Client: What chemical problem does this site pose?

Consultant: The target, a DUF1987 domain-containing protein from Bacteroidales, presents a cluster of glutamates, a pair of lysines and scattered nonpolar side chains. A binder has to accommodate both kinds of charge while fitting the surface between them. The structures and binding effects we discuss are computed predictions, not laboratory measurements.

Client: The target sequence is: MVDKIYLEPTLTTPRVILDRESGVFLIQGKSLPEDVKSFYHPLIIWLDSYQENPNPKTVFEFDFEYFNTASSKMLLHLMNRLKMLHSQGYDVEIIWRYPQNDAELEEAGEELAEIIKVPFKILAKPEQ

The starting minibinder, our first baseline, is: MPLREKRRAVRQFLIRFERGEFSNPEKLDRLFDRKEDETNELPEDEFLERFMEFIEDAEEEFEQ

Structure prediction before any mutation:
Amino acid sequence: MVDKIYLEPTLTTPRVILDRESGVFLIQGKSLPEDVKSFYHPLIIWLDSYQENPNPKTVFEFDFEYFNTASSKMLLHLMNRLKMLHSQGYDVEIIWRYPQNDAELEEAGEELAEIIKVPFKILAKPEQ
Amino acid sequence: MPLREKRRAVRQFLIRFERGEFSNPEKLDRLFDRKEDETNELPEDEFLERFMEFIEDAEEEFEQ
């Protein structure tokens, strides 16, 4: 198992940090990948392996500037992994950050919070 | 229908799927993936138009 994933952001893909040792779990930026499954599948596989020996507490931050509709299903798959981890008794929190005045991204976070029954914070960021 | 509302409809469909509101979810999941693969490289307005048709068909066939 790879202990860490570090992906630098591009114009169309977010920064990703998945690091069990440091306890940093972050997806940040714009998600417009040409092949959504190819981008997100390795992250899902990493989380599947992570749940075999997870940290006692996992705080996973989603800090999107934008994500396309094709990314939506992959985001649900990621969050379902966190929901599974929480259901096993581990401490899990999801943080959803959105740009201030981005009502659509705020709405998306609110929708996810209603169905992913995990401690879930929705936090506005200062306008860019 | 504005593009924002179409995007919302796709998110709502996925949420309803997650809630267990559809029969035969394994088959529906595969059909969703196939539609996504067929439309992934299209401009967003065409992708959403075709996906709205998919959602309507799926609701008719799979809704419990």

Each design mutates the baseline, meaning the best binder so far. Take R7Y/E44L. Binder Arg7 forms a salt bridge with target Glu104, while binder Glu44 only grazes target Tyr66 and Thr69. Would weaker binding be expected?

Consultant: Yes, much weaker binding is expected. The binder cannot be placed reliably, so there are no new contacts to read. Losing the salt bridge is a plausible cause, but the mutations cannot be judged separately.

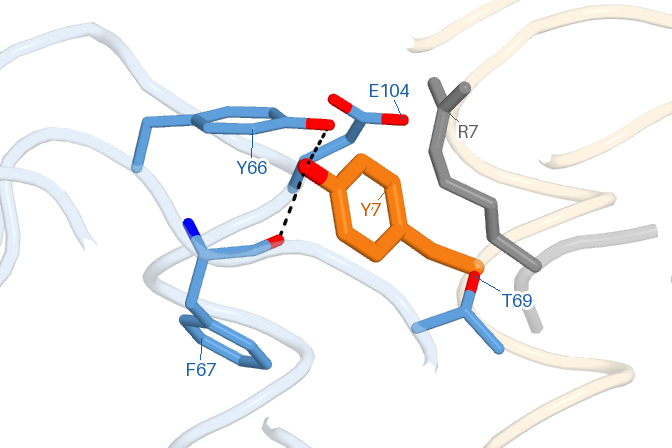
R7Y near target Tyr66, Phe67, Thr69 and Glu104, with the old side chain gray, the new one orange and target residues blue. Only one of the repeated predictions is pictured each time, with dashes for its possible hydrogen bonds; a bond that most other predictions lack is treated as absent in the text.

Client: Binder Asp33, on helix 2, pairs with target Lys37 and Lys73. Can the D33Y design be expected to out-bind the baseline?

Consultant: No, it is predicted to fall short. Tyrosine still rests against target Lys37, but the salt bridges are gone. A bulky ring seems to be poor compensation for them.

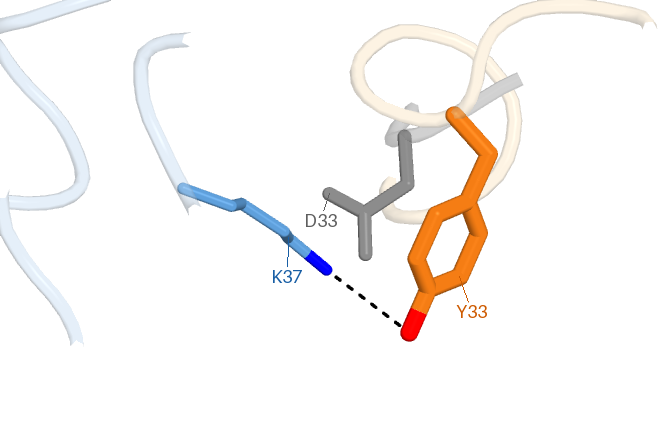
D33Y beside target Lys37, with the old binder laid onto the new pose.

Client: In R7H/R11Q, binder Arg7 starts out paired with target Glu104, and binder Arg11 with target Glu104, Glu107 and Glu111, while also touching Ala108. Will the target be bound less tightly, as modelled?

Consultant: Yes, far less tightly in the prediction, and no dependable arrangement emerges. Both replacements are largely neutral, which probably leaves the acidic cluster short of partners, though neither can be singled out.

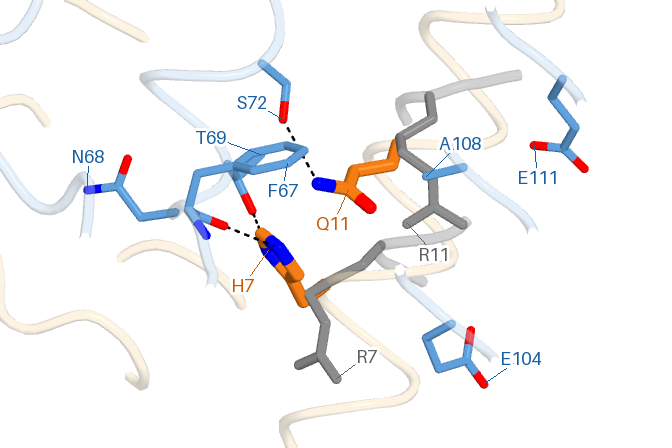
R7H/R11Q with target residues including Thr69, Glu104, Ala108 and Glu111.

Client: Binder Glu36 only brushes target Lys37 and Ala70. Is E36F predicted to strengthen or weaken binding?

Consultant: Neither; predicted binding stays about the same, so the baseline stands. The ring settles against target Val36, Lys37 and Ala70, while binder Arg8 loses its salt bridge to target Glu111. The gain and loss may offset each other.

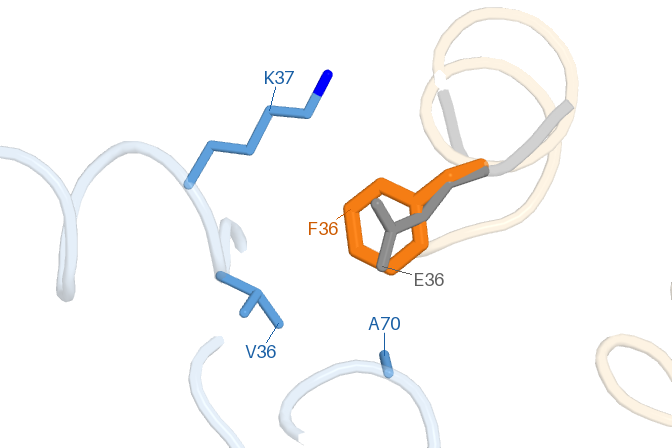
E36F beside target Val36, Lys37 and Ala70.

Client: Binder Leu14 lies against target Ser72 and Lys73. Would the L14K design be expected to bind less well than the baseline?

Consultant: Yes, far weaker binding is predicted, with no trustworthy placement. The mutation likely puts a positive charge in a packed spot next to the target's own lysine.

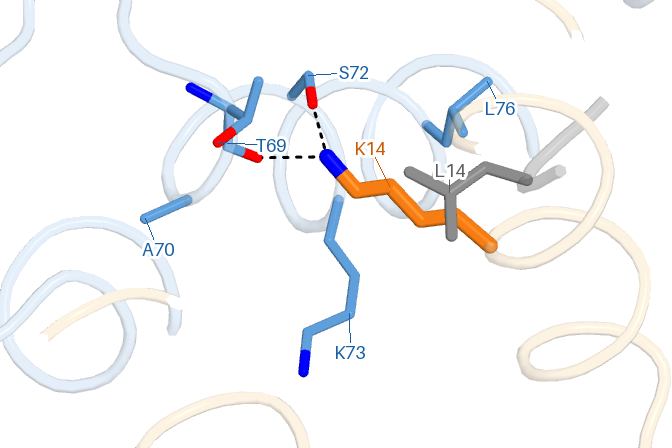
L14K with target Thr69, Ala70, Ser72, Lys73 and Leu76.

Client: Binder Phe32 also leans on target Lys73. Can F32Y out-bind the baseline in the prediction?

Consultant: Yes, by a wide predicted margin, and it becomes the baseline. Tyrosine keeps the same contact, while binder Arg7 gains packing and a hydrogen bond with target Tyr66, plus a hydrogen bond to the backbone of target Phe67. The hydroxyl may suit these polar surroundings, but the contacts at the ring do not explain so large a gain.

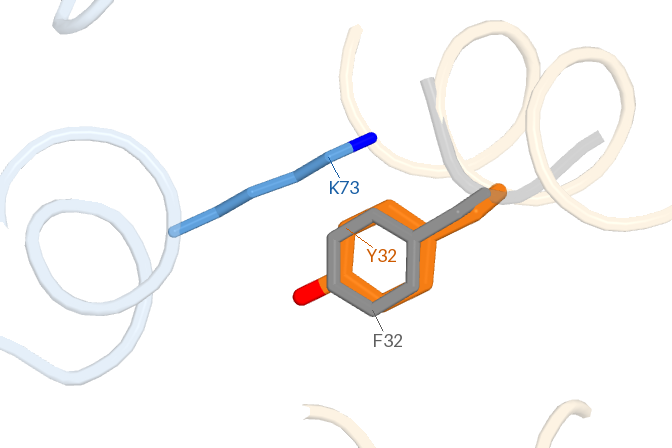
F32Y beside target Lys73.

Client: R11H changes only binder Arg11, which meets target Glu104, Glu107, Glu111 and Ala108. Will the target be bound less tightly in the modelled complex?

Consultant: Yes, the predicted hold is far looser. Histidine scarcely reaches target Glu111, and binder Arg4 loses its salt bridge to target Glu107. A short, mostly uncharged ring apparently cannot span the glutamates as arginine's long, charged side chain does.

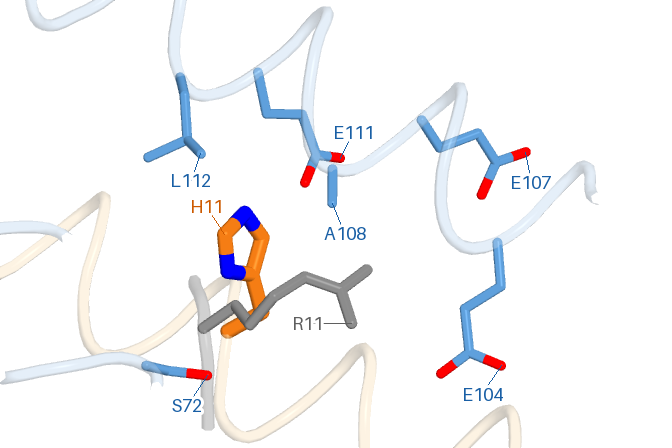
R11H with target residues including Glu104, Glu107, Ala108 and Glu111.

Client: Binder Arg7 now hydrogen-bonds to target Tyr66, Thr69 and the Phe67 backbone, besides pairing with Glu104. Binder Arg11 still spans the glutamates. Is R7Y/R11K predicted to strengthen or weaken binding?

Consultant: It is predicted to weaken it greatly, leaving no credible docked structure. Keeping a positive charge at position 11 is not enough in this pair. Losing arginine's broad hydrogen-bonding head could matter at either position.

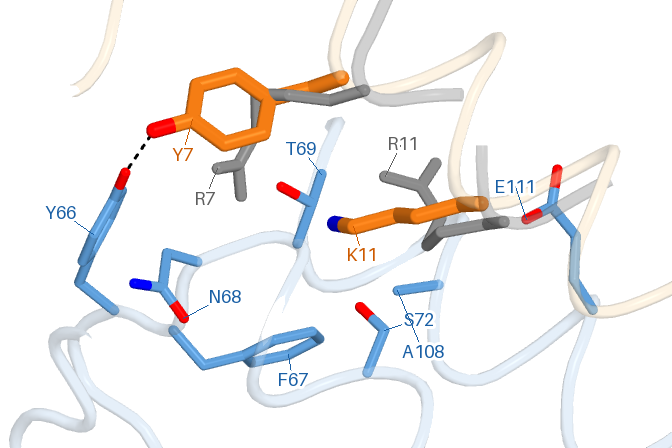
R7Y/R11K with target residues including Tyr66, Thr69, Ala108 and Glu111.

Client: Binder Asn40, in a loop, skims target Glu34, Asp35 and Val36. Would weaker binding be expected from N40L?

Consultant: Yes, weaker binding is expected. Leucine makes only glancing contact with target Glu34, and binder Arg7 lets go of target Tyr66 and Phe67. A nonpolar side chain probably has little to gain along this acidic edge.

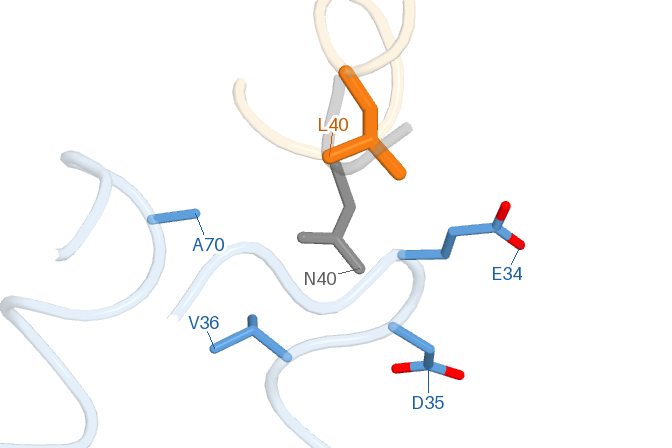
N40L with target Glu34, Asp35, Val36 and Ala70.

Client: R7K keeps the charge of binder Arg7, which contacts target Tyr66, Phe67, Thr69 and Glu104. Can it out-bind the baseline, as modelled?

Consultant: No, it is expected to fall short. Lysine retains the salt bridge to target Glu104 but none of the other contacts. That suggests arginine's reach and flat guanidinium group contribute something beyond charge.

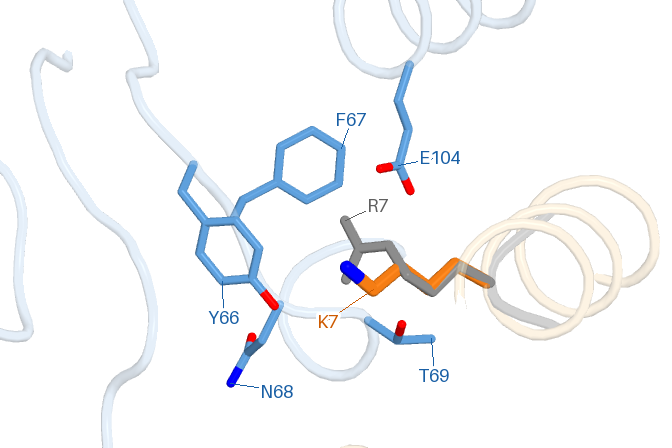
R7K with target Tyr66, Phe67, Asn68, Thr69 and Glu104.

Client: Binder Glu36 hardly meets target Val36, Lys37 and Ala70. Is the target expected to be bound less tightly after E36L?

Consultant: No, more tightly, according to the prediction, so E36L joins F32Y in the baseline. Leucine nestles against those residues, and binder Asn40 gains a hydrogen bond to the backbone of target Val36. Leucine seems to fit this small nonpolar patch better than phenylalanine did. Binder Arg7 loses its contacts with target Tyr66 and Phe67, so those appear dispensable.

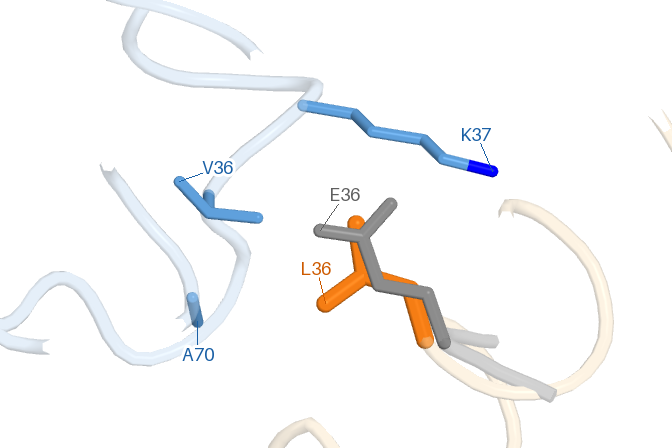
E36L beside target Val36, Lys37 and Ala70.

Client: Binder Asp33 now pairs with target Lys73 and meets target Lys37 through packing and a backbone hydrogen bond. Is D33L predicted to strengthen or weaken binding?

Consultant: Neither; predicted binding is about level, and aspartate stays. Leucine lies against target Lys73, binder Arg7 regains target Tyr66, and binder Glu18 meets target Leu76. The new packing may make up for the lost salt bridge.

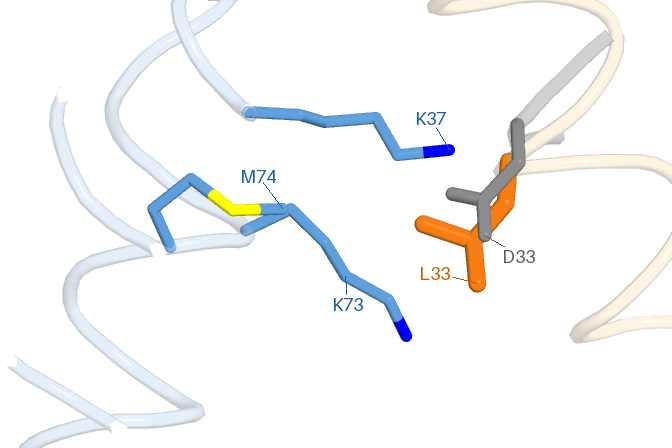
D33L with target Lys37, Lys73 and Met74.

Client: Binder Leu36 sits against target Val36, Lys37 and Ala70. Would the L36Y design be expected to bind less well?

Consultant: Yes, weaker binding is predicted. Tyrosine keeps those neighbours and hydrogen-bonds to the backbone of target Val36, but binder Asn40 loses its own bond there, and binder Phe47 leaves target Thr69. The larger ring may disturb the surrounding fit.

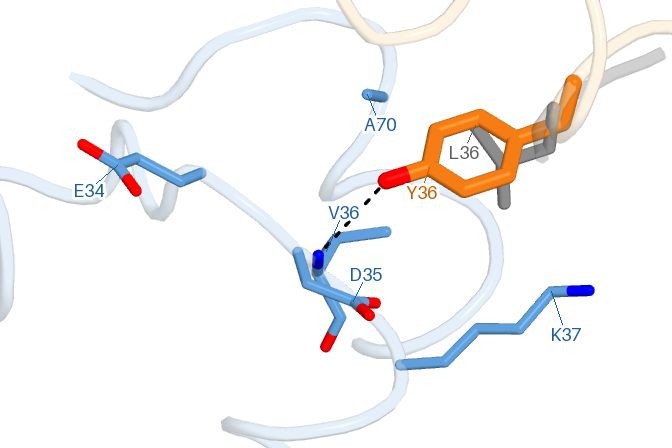
L36Y with target Glu34, Asp35, Val36, Lys37 and Ala70.

Client: Binder Val10 touches target Thr69, and binder Tyr32 rests on target Lys73. Can V10Y/Y32A be expected to out-bind the baseline?

Consultant: No, its computed binding falls short. The new tyrosine reaches target Thr69 and Ser72, while alanine hardly meets target Lys73. Removing the ring at position 32 is a reasonable suspect, but V10Y could contribute too.

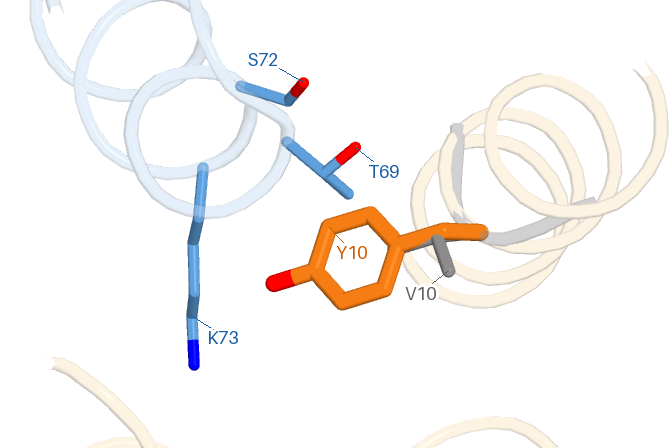
V10Y with target Thr69, Ser72 and Lys73.

Client: Binder Glu18 hydrogen-bonds to target Asn80 and touches Ile115, while binder Phe47 covers target Thr69 and Ala70. As modelled, will the target be bound less tightly after E18F/F47W?

Consultant: No, tighter binding is predicted, and both mutations enter the baseline. Binder Phe18 lies against target Leu76 and His77, and binder Trp47 keeps the old ring's partners. Binder Glu41 also gains a backbone hydrogen bond with target Glu34, and binder Glu44 meets target Asn68. Broader packing probably helps, though the credit cannot be divided.

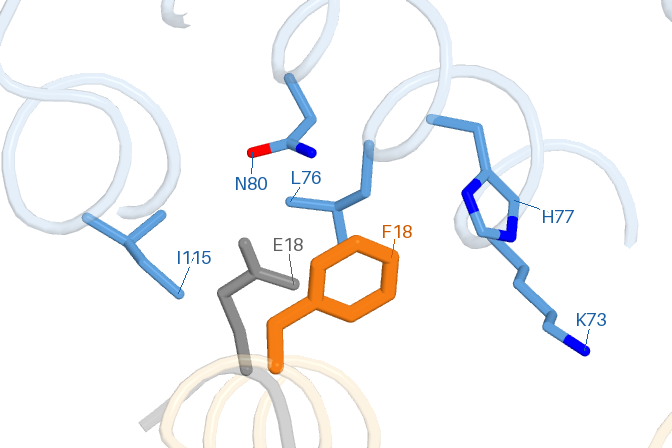
E18F with target Lys73, Leu76, His77, Asn80 and Ile115.

Client: Binder Arg4 touches target Glu104 and pairs with Glu107, and binder Gln12 hydrogen-bonds to target Glu111. Is R4K/Q12K predicted to strengthen or weaken binding?

Consultant: It is predicted to weaken it sharply, and the binder's position becomes uncertain. Net positive charge rises, so the acidic cluster seems to need particular side-chain geometry as well. Either mutation could be responsible.

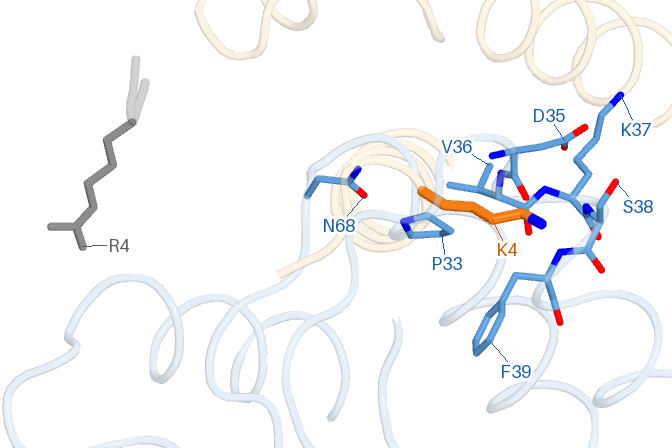
R4K, with the variant laid onto the earlier design's pose, and target residues including Asp35, Val36, Lys37 and Asn68.

Client: Binder Asn40 rests on target Asp35. Binder Glu41 bonds backbone to backbone with target Glu34, bringing like charges close. Would the N40Q/E41G design be expected to bind less well?

Consultant: No, comparable binding is expected, and the baseline is kept. Glutamine contacts target Glu34 and Asp35, glycine barely reaches target Glu34, and binder Glu44 loses its packing with target Asn68 and its hydrogen bonds to Thr69. Relief of charge repulsion may balance those losses.

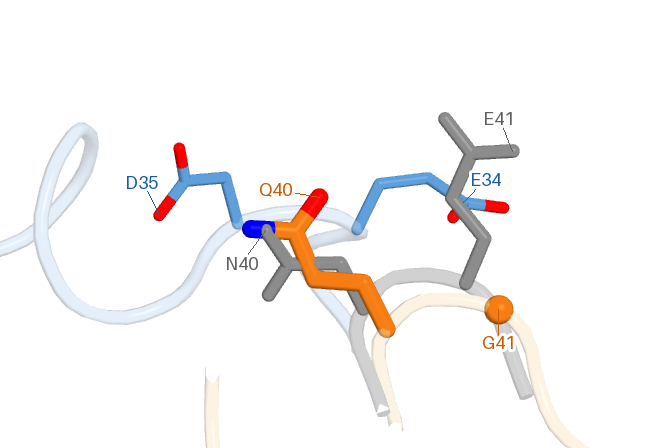
N40Q/E41G beside target Glu34 and Asp35.

Client: Binder Arg19 leans on target Ile115, and binder Leu36 on target Val36 and Lys37. Can R19N/L36I be expected to out-bind the baseline?

Consultant: No, it is predicted to fall short. Asparagine still touches target Ile115, but isoleucine only skims its patch, and binder Asn40, Glu41 and Glu44 lose contacts. Branching nearer the backbone may spoil the fit, although R19N cannot be cleared.

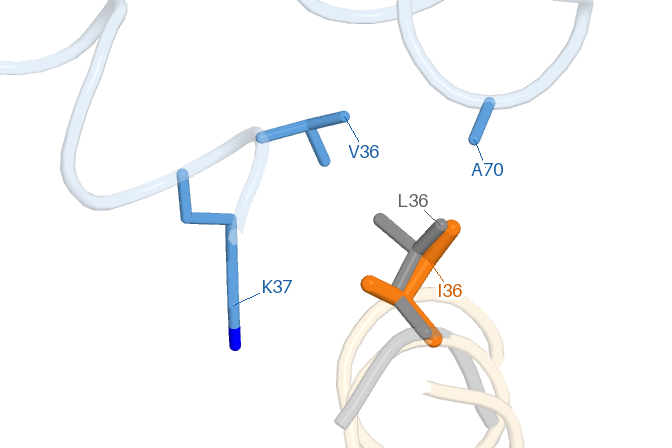
L36I beside target Val36, Lys37 and Ala70.

Client: Which design comes out best overall?

Consultant: The one carrying E18F/F32Y/E36L/F47W. It is predicted to bind far better than the start, with a confidently modelled interface. Its sequence is: MPLREKRRAVRQFLIRFFRGEFSNPEKLDRLYDRKLDETNELPEDEWLERFMEFIEDAEEEFEQ

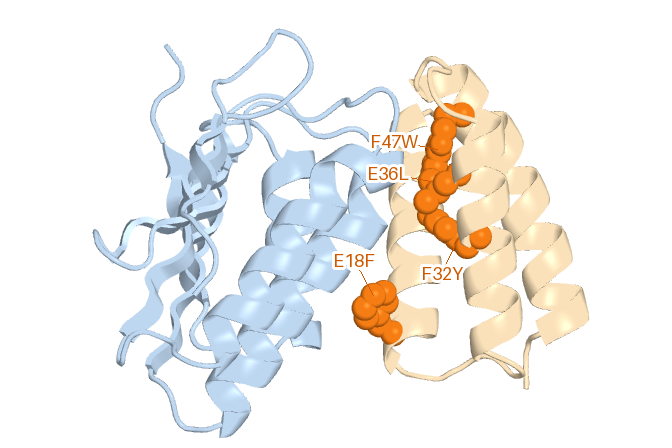
The whole final complex, with the target pale blue, the binder pale orange and side chains that differ from the start as orange spheres.

Client: So what does this target want from a binder?

Consultant: The predictions favor arginines on binder helix 1 facing target Glu104, Glu107 and Glu111. The evidence is clearest for binder Arg7 and Arg11, while Arg4 and Gln12 are supported only as a pair. Around target Lys73, they favor binder Leu14 and Tyr32. Leucine at binder position 36 suits the patch at target Val36 and Lys37. Binder Phe18 and Trp47 are favored together, the first against target Leu76 and His77, the second against target Thr69 and Ala70.

They disfavor shortening or neutralizing those arginines, and even lysine is a poorer choice at binder position 7. Also best avoided on the binder are lysine at 14, tyrosine at 33 or 36, and leucine at 40.